# Substitutions in a minibinder against a Streptomyces protein tyrosine phosphatase

A tryptophan in a loop, with its broad indole ring, is the most distinctive residue of the site considered here. The target is a protein annotated as a tyrosine phosphatase, from an unclassified Streptomyces, and the binder is a 94-residue miniprotein.

Target sequence: MNDLRFRLASDTDLPAVVRLRDHAARWMLARGVTGQWRPGELDAEPFRKIMESGELWLAEKADAIVGAWELWWEDEDAWGPRSSSAGYVHRLMVDHAEVPPGTGRRLLRAAERRVAGTGRELVRLDCLAANARLNAYYLAVGYRAVGVKEGKPQPDGSSKSFTLLEKSVRAGGETASFR

Starting binder: SDNFPDDDEWRRLSDRELQIILRRLVESIDNEPVFVVLLFALLPGRISAESFERLLALVRRGASEDEIRDFLRRSARGVSDEIIDLMAEVLANR

Backbone model:
Amino acid sequence: MNDLRFRLASDTDLPAVVRLRDHAARWMLARGVTGQWRPGELDAEPFRKIMESGELWLAEKADAIVGAWELWWEDEDAWGPRSSSAGYVHRLMVDHAEVPPGTGRRLLRAAERRVAGTGRELVRLDCLAANARLNAYYLAVGYRAVGVKEGKPQPDGSSKSFTLLEKSVRAGGETASFR
Amino acid sequence: SDNFPDDDEWRRLSDRELQIILRRLVESIDNEPVFVVLLFALLPGRISAESFERLLALVRRGASEDEIRDFLRRSARGVSDEIIDLMAEVLANR
Repeated sequence: MNDLRFRLASDTDLPAVVRLRDHAARWMLARGVTGQWRPGELDAEPFRKIMESGELWLAEKADAIVGAWELWWEDEDAWGPRSSSAGYVHRLMVDHAEVPPGTGRRLLRAAERRVAGTGRELVRLDCLAANARLNAYYLAVGYRAVGVKEGKPQPDGSSKSFTLLEKSVRAGGETASFR
Repeated sequence: SDNFPDDDEWRRLSDRELQIILRRLVESIDNEPVFVVLLFALLPGRISAESFERLLALVRRGASEDEIRDFLRRSARGVSDEIIDLMAEVLANR
């Protein structure tokens, strides 16, 4: 898909971002992906807050919003305090009805280019440790698993753990070409 | 845990991607949380969460290569004998 445009969101985009989030949540439930997102779970306010402290990015196809992601400049809840300069990718999502397979990778690549463009060295993200396909996805596109954050035990006896993954995005440099 | 870049169809790992993950599995043998994630990433959609926990219990108890191989053959679907043999070898020597 070669006609995607990427831009920062404005306040007027937030209703569309909420709809995109709800669509992605319904898409997950329809495919049996539970324990992730729920429709109606978020309103505009969490996204508005990120526009103030970080960046909310949109992907457009023919003037329609078909994807989004957030960039945070810190993530103490998941990664603790860090001295390394990194961009943290959150809420990366696509409108699966409107875009072909592989579009999410294009958004992730755009996020990586943006982080590099800010002069930062790393892109960081996390995913459920129990989601084998998503872990394999990030490993296949060049991320390294560098830790696991253990979650709290749940009332049903389960415990959610999150894989911490990072990728070097230095301008002009090679990713993971050391040794 | 809030990024879903995904397509309707989760992509199968290529042979090259499997080799990368297998190499990192060996390199991560002393980092238990990362080792578990890499091991699970080799088996997307091929093993239940319950069976994966049983696999980990076998590895943690020092089960033999044969025990691990036999368990993988019973519990993992659509995984070639070559990958199962390699996994059993790596896991038994952990």

All structures and binding effects described here are predicted by computation, and none is measured. Each round makes substitutions in the parent, the best binder so far. The first parent is the starting design, which has no reliable placement on the target.

## Round 1: Met for Val34, Val for Phe40, Met for Gly45

With methionine in place of Val34 and Gly45, and valine in place of Phe40, predicted affinity falls. Positions 34 and 40 lie in the binder's second helix and 45 in a loop. Neither design docks convincingly, so contacts cannot explain the fall.

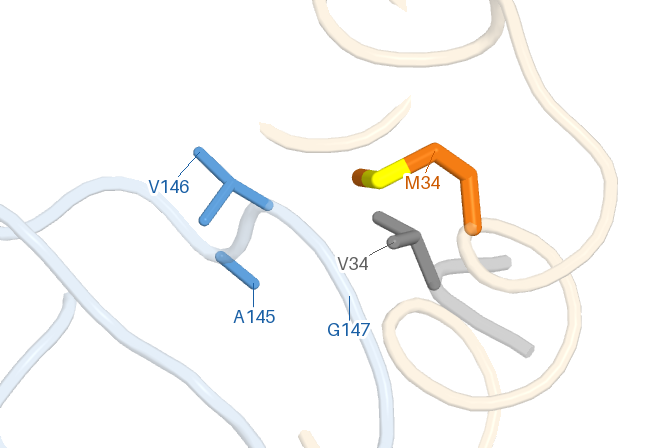
Methionine (orange) in place of binder Val34 (gray), with target Ala145, Val146 and Gly147 (blue). In every panel, a dashed line is a polar contact in that particular model; the discussion ignores those that don't recur across predictions.

## Round 2: Gln for Asn3, Glu for Val34

Glutamine in place of Asn3 and glutamate in place of Val34 lower predicted affinity. One lengthens an amide in the binder's N-terminal loop and the other adds charge to helix 2, but there is no dependable pose to interpret.

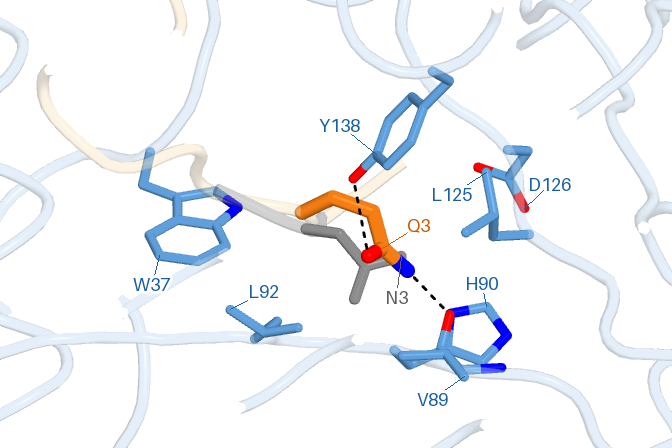
Glutamine in place of Asn3, with target Trp37, His90 and Leu92.

## Round 3: Arg for Asn3, Glu for Trp10, Pro for Gly45

This round puts arginine in place of Asn3, glutamate in place of Trp10 and proline in place of Gly45, and predicted affinity falls. The loops change in charge and flexibility, while the binder's position stays unresolved.

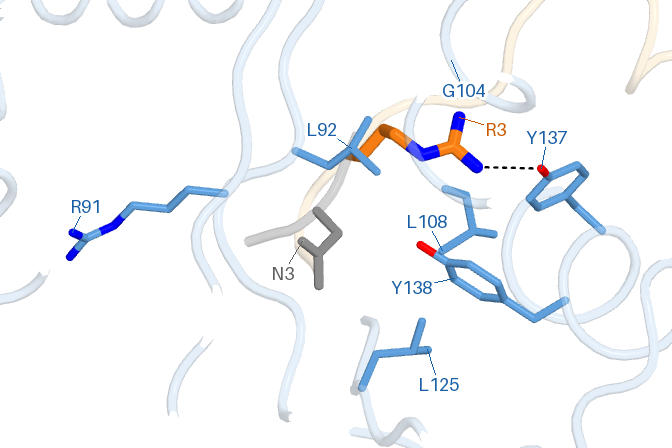
Arginine in place of Asn3, with target Leu92, Gly104 and Tyr137.

## Round 4: Gln for Asn3, Tyr for Phe40

Pairing glutamine in place of Asn3 with tyrosine in place of Phe40 lowers predicted affinity. Tyrosine adds only a hydroxyl, and no trustworthy contacts show which substitution matters.

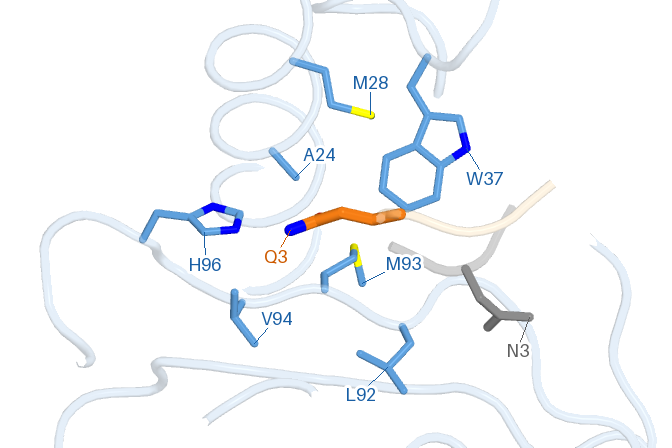
Glutamine in place of Asn3, with target Met28, Trp37 and Leu92.

## Round 5: Asp for Pro5, Leu for Val37

With aspartate in place of Pro5 and leucine in place of Val37, predicted affinity drops. Losing proline may loosen the loop, and leucine adds bulk to helix 2, but the cause remains open without a settled pose.

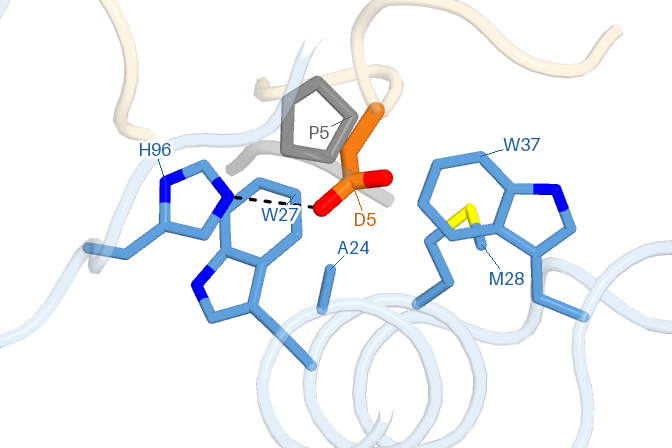
Aspartate in place of Pro5, the old binder laid onto the new pose, with target Trp27, Met28 and Trp37.

## Round 6: Ser for Asn3, Gly for Asp30

Serine goes in place of Asn3 and glycine in place of Asp30, and predicted affinity falls. Shrinking these loop residues yields no credible docking to examine. The starting design remains the parent.

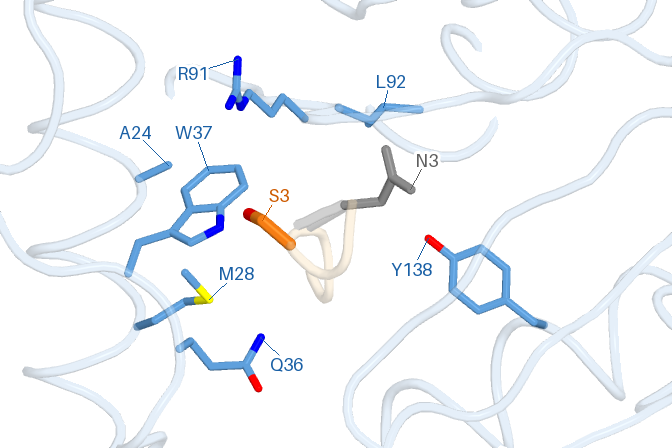
Serine in place of Asn3, with target Gln36, Trp37 and Leu92.

## Round 7: Phe for Asn3, Tyr for Phe4

With phenylalanine in place of Asn3 and tyrosine in place of Phe4, the modelled interface improves. The binder now takes a defined position. Its Phe3 grazes target Trp37, Leu92 and Leu134, while Tyr4 has no consistent partner.

An aromatic ring plausibly suits these nonpolar neighbours better than asparagine, glutamine, arginine or serine, although the contacts are light and the two substitutions are not separated. Both carry forward.

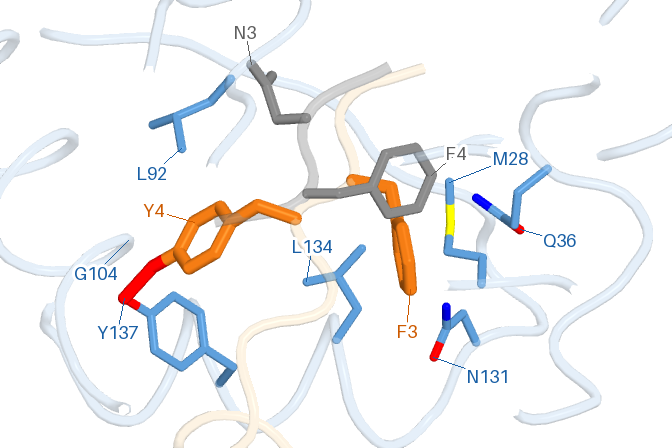
Phenylalanine in place of Asn3 and tyrosine in place of Phe4, with target Met28, Leu92, Leu134 and Tyr137.

## Round 8: Leu for Val37, Trp for Phe40

Leucine in place of Val37 and tryptophan in place of Phe40 send predicted affinity sharply down. In the parent, Val37 rests against target Asn135 and Thr163, and Phe40 against Ala130 and Ala132. The variant loses its defined pose, perhaps because larger side chains hold helix 2 off this surface.

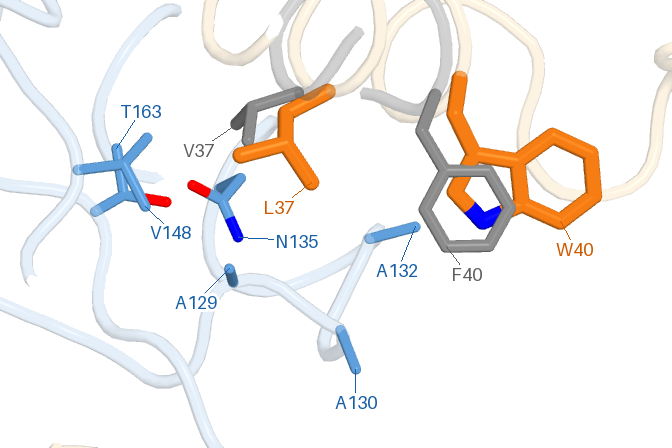
Leucine in place of Val37 and tryptophan in place of Phe40, with target Ala130, Ala132, Asn135 and Thr163.

## Round 9: Ile for Asp7, Gln for Glu17

With isoleucine in place of Asp7 and glutamine in place of Glu17, the modelled interface deteriorates badly. The parent's Asp7 only brushes target Trp27 and Arg31, and Glu17, in helix 1, lies against Ala140. Two negative charges disappear, but these modest contacts hardly explain why docking becomes unreliable.

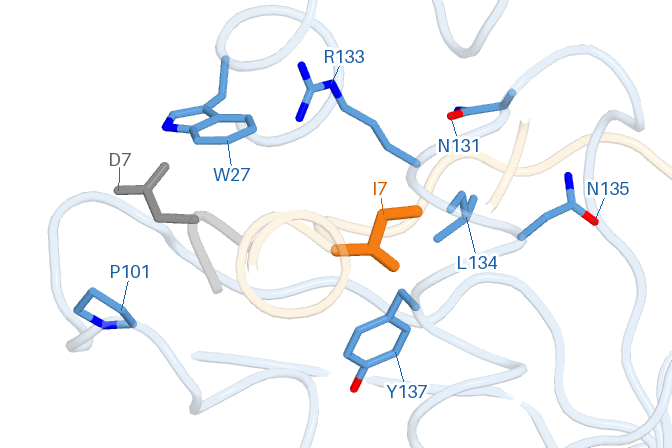
Isoleucine in place of Asp7, the variant laid onto the parent's pose, with target Trp27, Pro101 and Arg133.

## Round 10: Gln for Asp2, Glu for Asp8, His for Phe40

This round puts glutamine in place of Asp2, glutamate in place of Asp8 and histidine in place of Phe40, and predicted affinity rises greatly. Binder position 2 trades glancing contacts with target His90, Arg91, Asp126, Cys127 and Leu134 for packing against Phe162. Removing a carboxylate near Asp126 may relieve repulsion. Glu8 still skims target Pro101 but no longer Gly102, and His40 keeps Ala132 while giving up Ala130.

Elsewhere, binder Ser1 gains a hydrogen bond to target His90. Binder Asp6 loses its bonds to the Gly102 and Thr103 backbone, and Glu9 leaves target Tyr137. No single substitution can take the credit, and all three enter the parent.

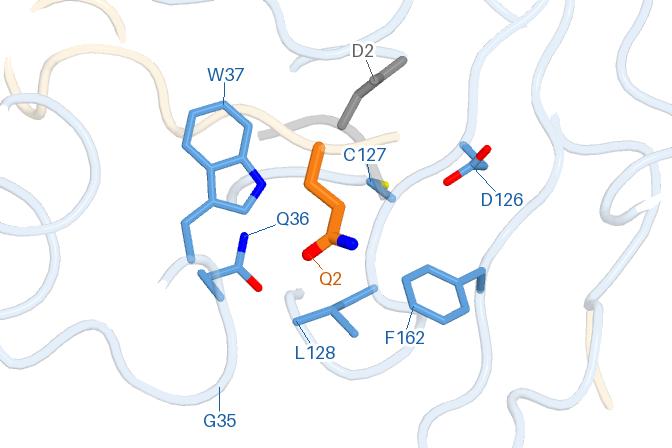
Glutamine in place of Asp2, with target Trp37, Asp126 and Phe162.

## Round 11: Arg for Asp6, Gly for Asp7, Asp for Glu9

Arginine in place of Asp6, glycine in place of Asp7 and aspartate in place of Glu9 bring a steep fall in predicted affinity. The parent's Asp6 hydrogen-bonds to target His96 and lies against Pro101, Asp7 grazes Trp27 and Arg31, and Glu9 bonds to the Gly102 backbone. Reversing one charge and shortening Glu9 could break these bonds, which may be why the pose is lost.

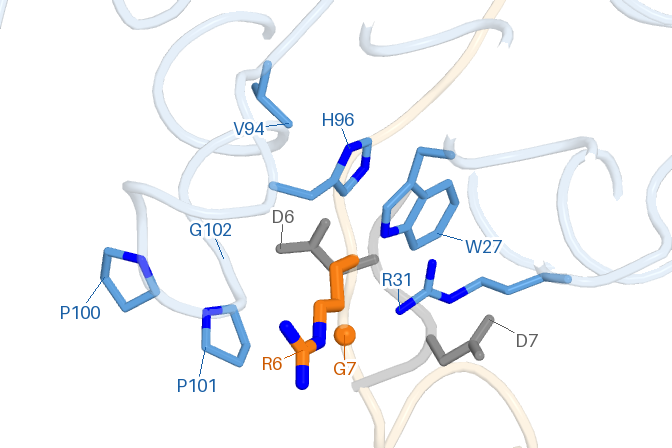
Arginine in place of Asp6 and glycine in place of Asp7, with target Trp27, Arg31, His96 and Pro101.

## Round 12: Trp for Tyr4, Trp for Leu38, Phe for His40

With tryptophan in place of both Tyr4 and Leu38, and phenylalanine in place of His40, the modelled interface deteriorates severely. In this parent, Tyr4 nestles against target Trp27, Met28 and Val33, Leu38 against Leu139, and His40 against Ala132. The variant cannot be placed reliably. An earlier parent docks with Phe40, so the bulky indoles seem the likelier cause.

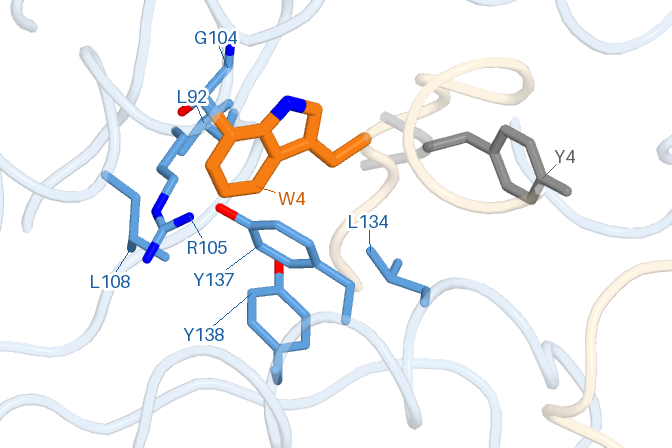
Tryptophan in place of Tyr4, with target Leu92, Gly104 and Tyr137.

## Round 13: Met for Ile21, Thr for Pro33

Methionine in place of Ile21 and threonine in place of Pro33 cut predicted affinity heavily. Binder Ile21 meets target Leu139 from helix 1, and Pro33 meets Val148 from helix 2. A more flexible chain and a polar one may serve these hydrophobic contacts poorly, and no clear pose survives.

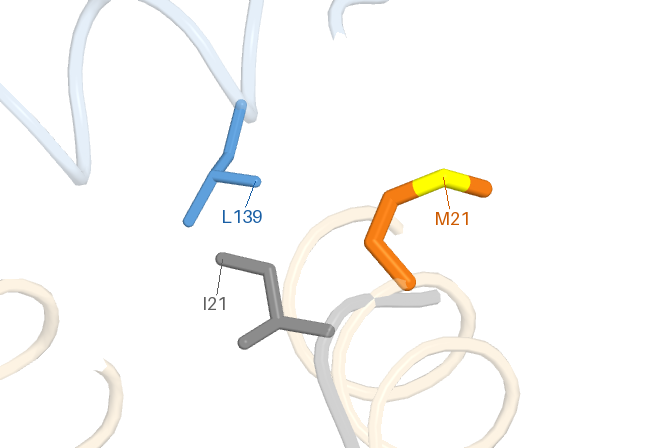
Methionine in place of Ile21, the variant laid onto the parent's pose, with target Leu139.

## Round 14: Met for Glu17, Phe for Val37, Phe for Gly45

Methionine goes in place of Glu17 and phenylalanine in place of Val37 and Gly45, and predicted affinity plunges. The parent's Glu17 and Gly45 only skim target Ala140 and Arg133, respectively, whereas Val37 fits among Ala129, Asn135 and Thr163. Crowding there could explain the uncertain docking and would fit both leucine variants, though position 37 never changes alone.

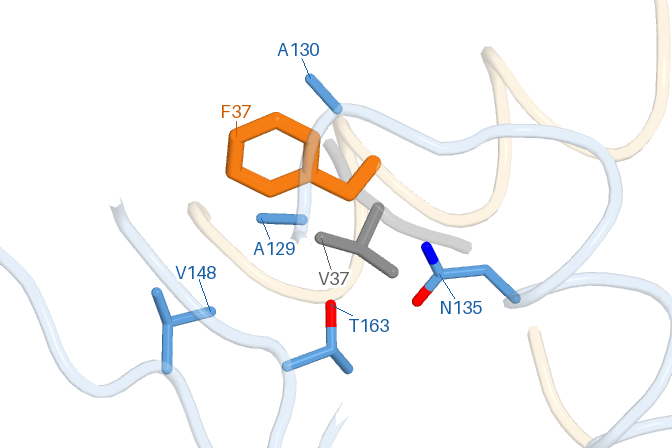
Phenylalanine in place of Val37, with target Ala129, Asn135 and Thr163.

## Round 15: Arg for Glu8, Asp for Arg24

With arginine in place of Glu8 and aspartate in place of Arg24, predicted affinity rises. In helix 1, Arg24 sits against target Arg144, positive beside positive, whereas Asp24 forms a salt bridge with it. Arg8 also lies more fully against target Pro101.

Binder Phe3 gains a backbone hydrogen bond with target Leu92 and contact with Gly104, while Ser1 and Gln2 let go of target His90 and Phe162. Turning repulsion into attraction is a plausible source of the gain. Both substitutions are kept.

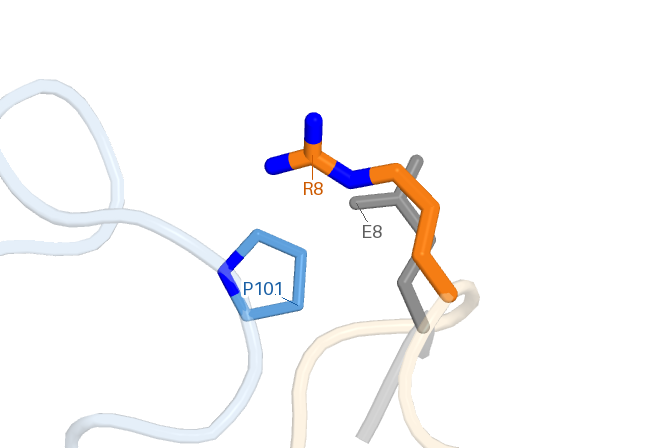
Arginine in place of Glu8, with target Pro101.

## Round 16: Val for Phe3, Ile for Leu38, Arg for Ala41

This round puts valine in place of Phe3, isoleucine in place of Leu38 and arginine in place of Ala41, and the modelled interface deteriorates greatly. The parent's Phe3 sits among target Leu92, Gly104 and Tyr137, Leu38 meets Leu139, and Ala41 lies against Asn135 and Ala136. Valine may underfill the ring's space, and arginine may not fit where a methyl does. Any of the three could cost the binder its pose.

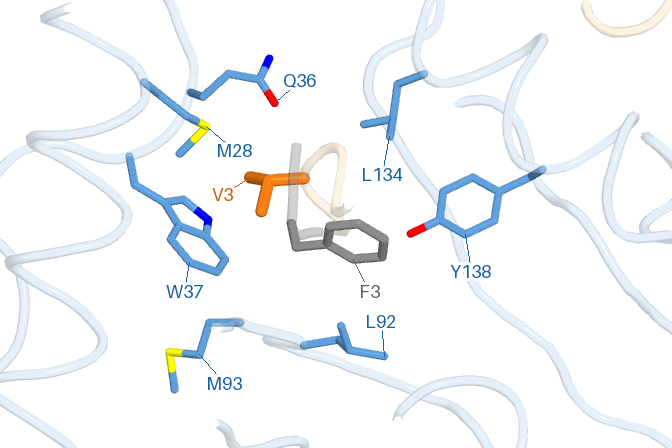
Valine in place of Phe3, with target Trp37, Leu92 and Leu134.

## Round 17: Glu for Arg8, Leu for Trp10

Glutamate in place of Arg8 and leucine in place of Trp10 leave predicted affinity essentially unchanged. Position 8 keeps its contact with target Pro101. Leu10 retains the packing against Arg133, adds a backbone hydrogen bond to it and reaches Tyr137. Binder Ser1 now bonds to target Asp126 through its backbone.

This hints that Asp24 matters more than Arg8 in round 15, unless Leu10 masks a loss. The parent is retained.

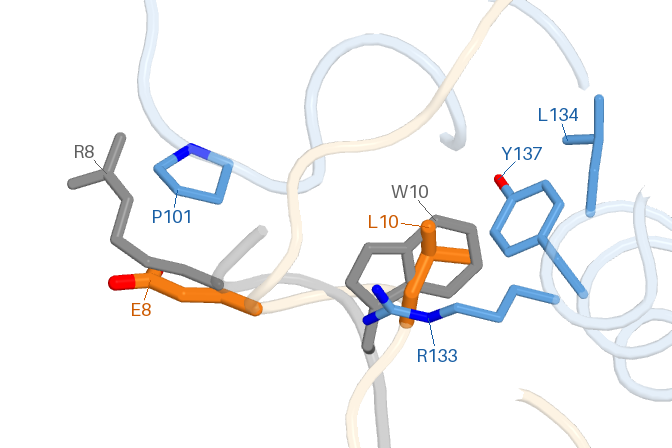
Glutamate in place of Arg8 and leucine in place of Trp10, with target Pro101, Arg133 and Tyr137.

## Round 18: Glu for Phe3, Glu for Asp7

With glutamate in place of both Phe3 and Asp7, predicted affinity falls steeply, and the binder no longer docks dependably. The parent's Asp7 has no lasting target contact, so the likelier cause is a carboxylate replacing the ring among target Leu92, Gly104 and Tyr137.

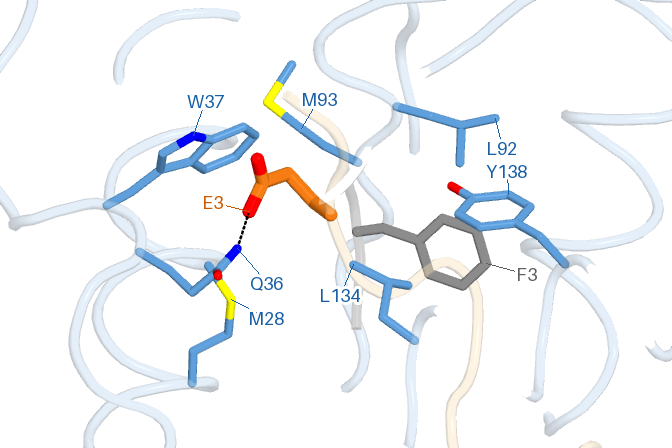
Glutamate in place of Phe3, with target Trp37, Leu92 and Leu134.

## What this target wants from a binder

The best design comes from round 15, with predicted affinity far above the start. It carries Gln2, Phe3, Tyr4, Arg8, Asp24 and His40.

Final binder: SQFYPDDREWRRLSDRELQIILRDLVESIDNEPVFVVLLHALLPGRISAESFERLLALVRRGASEDEIRDFLRRSARGVSDEIIDLMAEVLANR

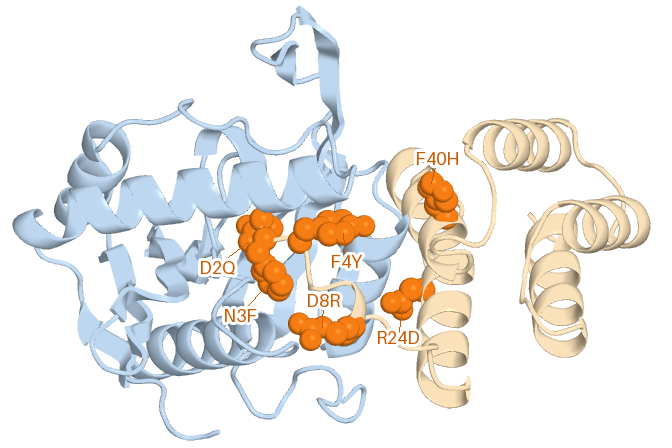
The final complex, with the target pale blue, the binder pale orange and side chains that differ from the start as orange spheres.

The predictions favor an N-terminal loop whose residues 1 and 3 pair with the backbone of target Arg91 and Leu92. They favor phenylalanine at 3 against Leu92, Gly104 and Tyr137, tyrosine at 4 against Met28 and Val33, a neutral amide at 2 bonding to the Val89 backbone, and glutamate at 9 reaching Gly102. Positions 8 and 10 appear more tolerant.

On the helices, the favored pattern is aspartate at 24 opposite target Arg144, aliphatic side chains at 21 and 38 against Leu139, compact ones at 33, 37 and 41, and histidine at 40 beside Ala132. Because substitutions come in groups, these preferences are inferences. The predictions argue against a small or polar residue at 3, extra bulk on the contact face of helix 2, wholesale changes to the acids at 6, 7 and 9, and positive charge facing target Arg144.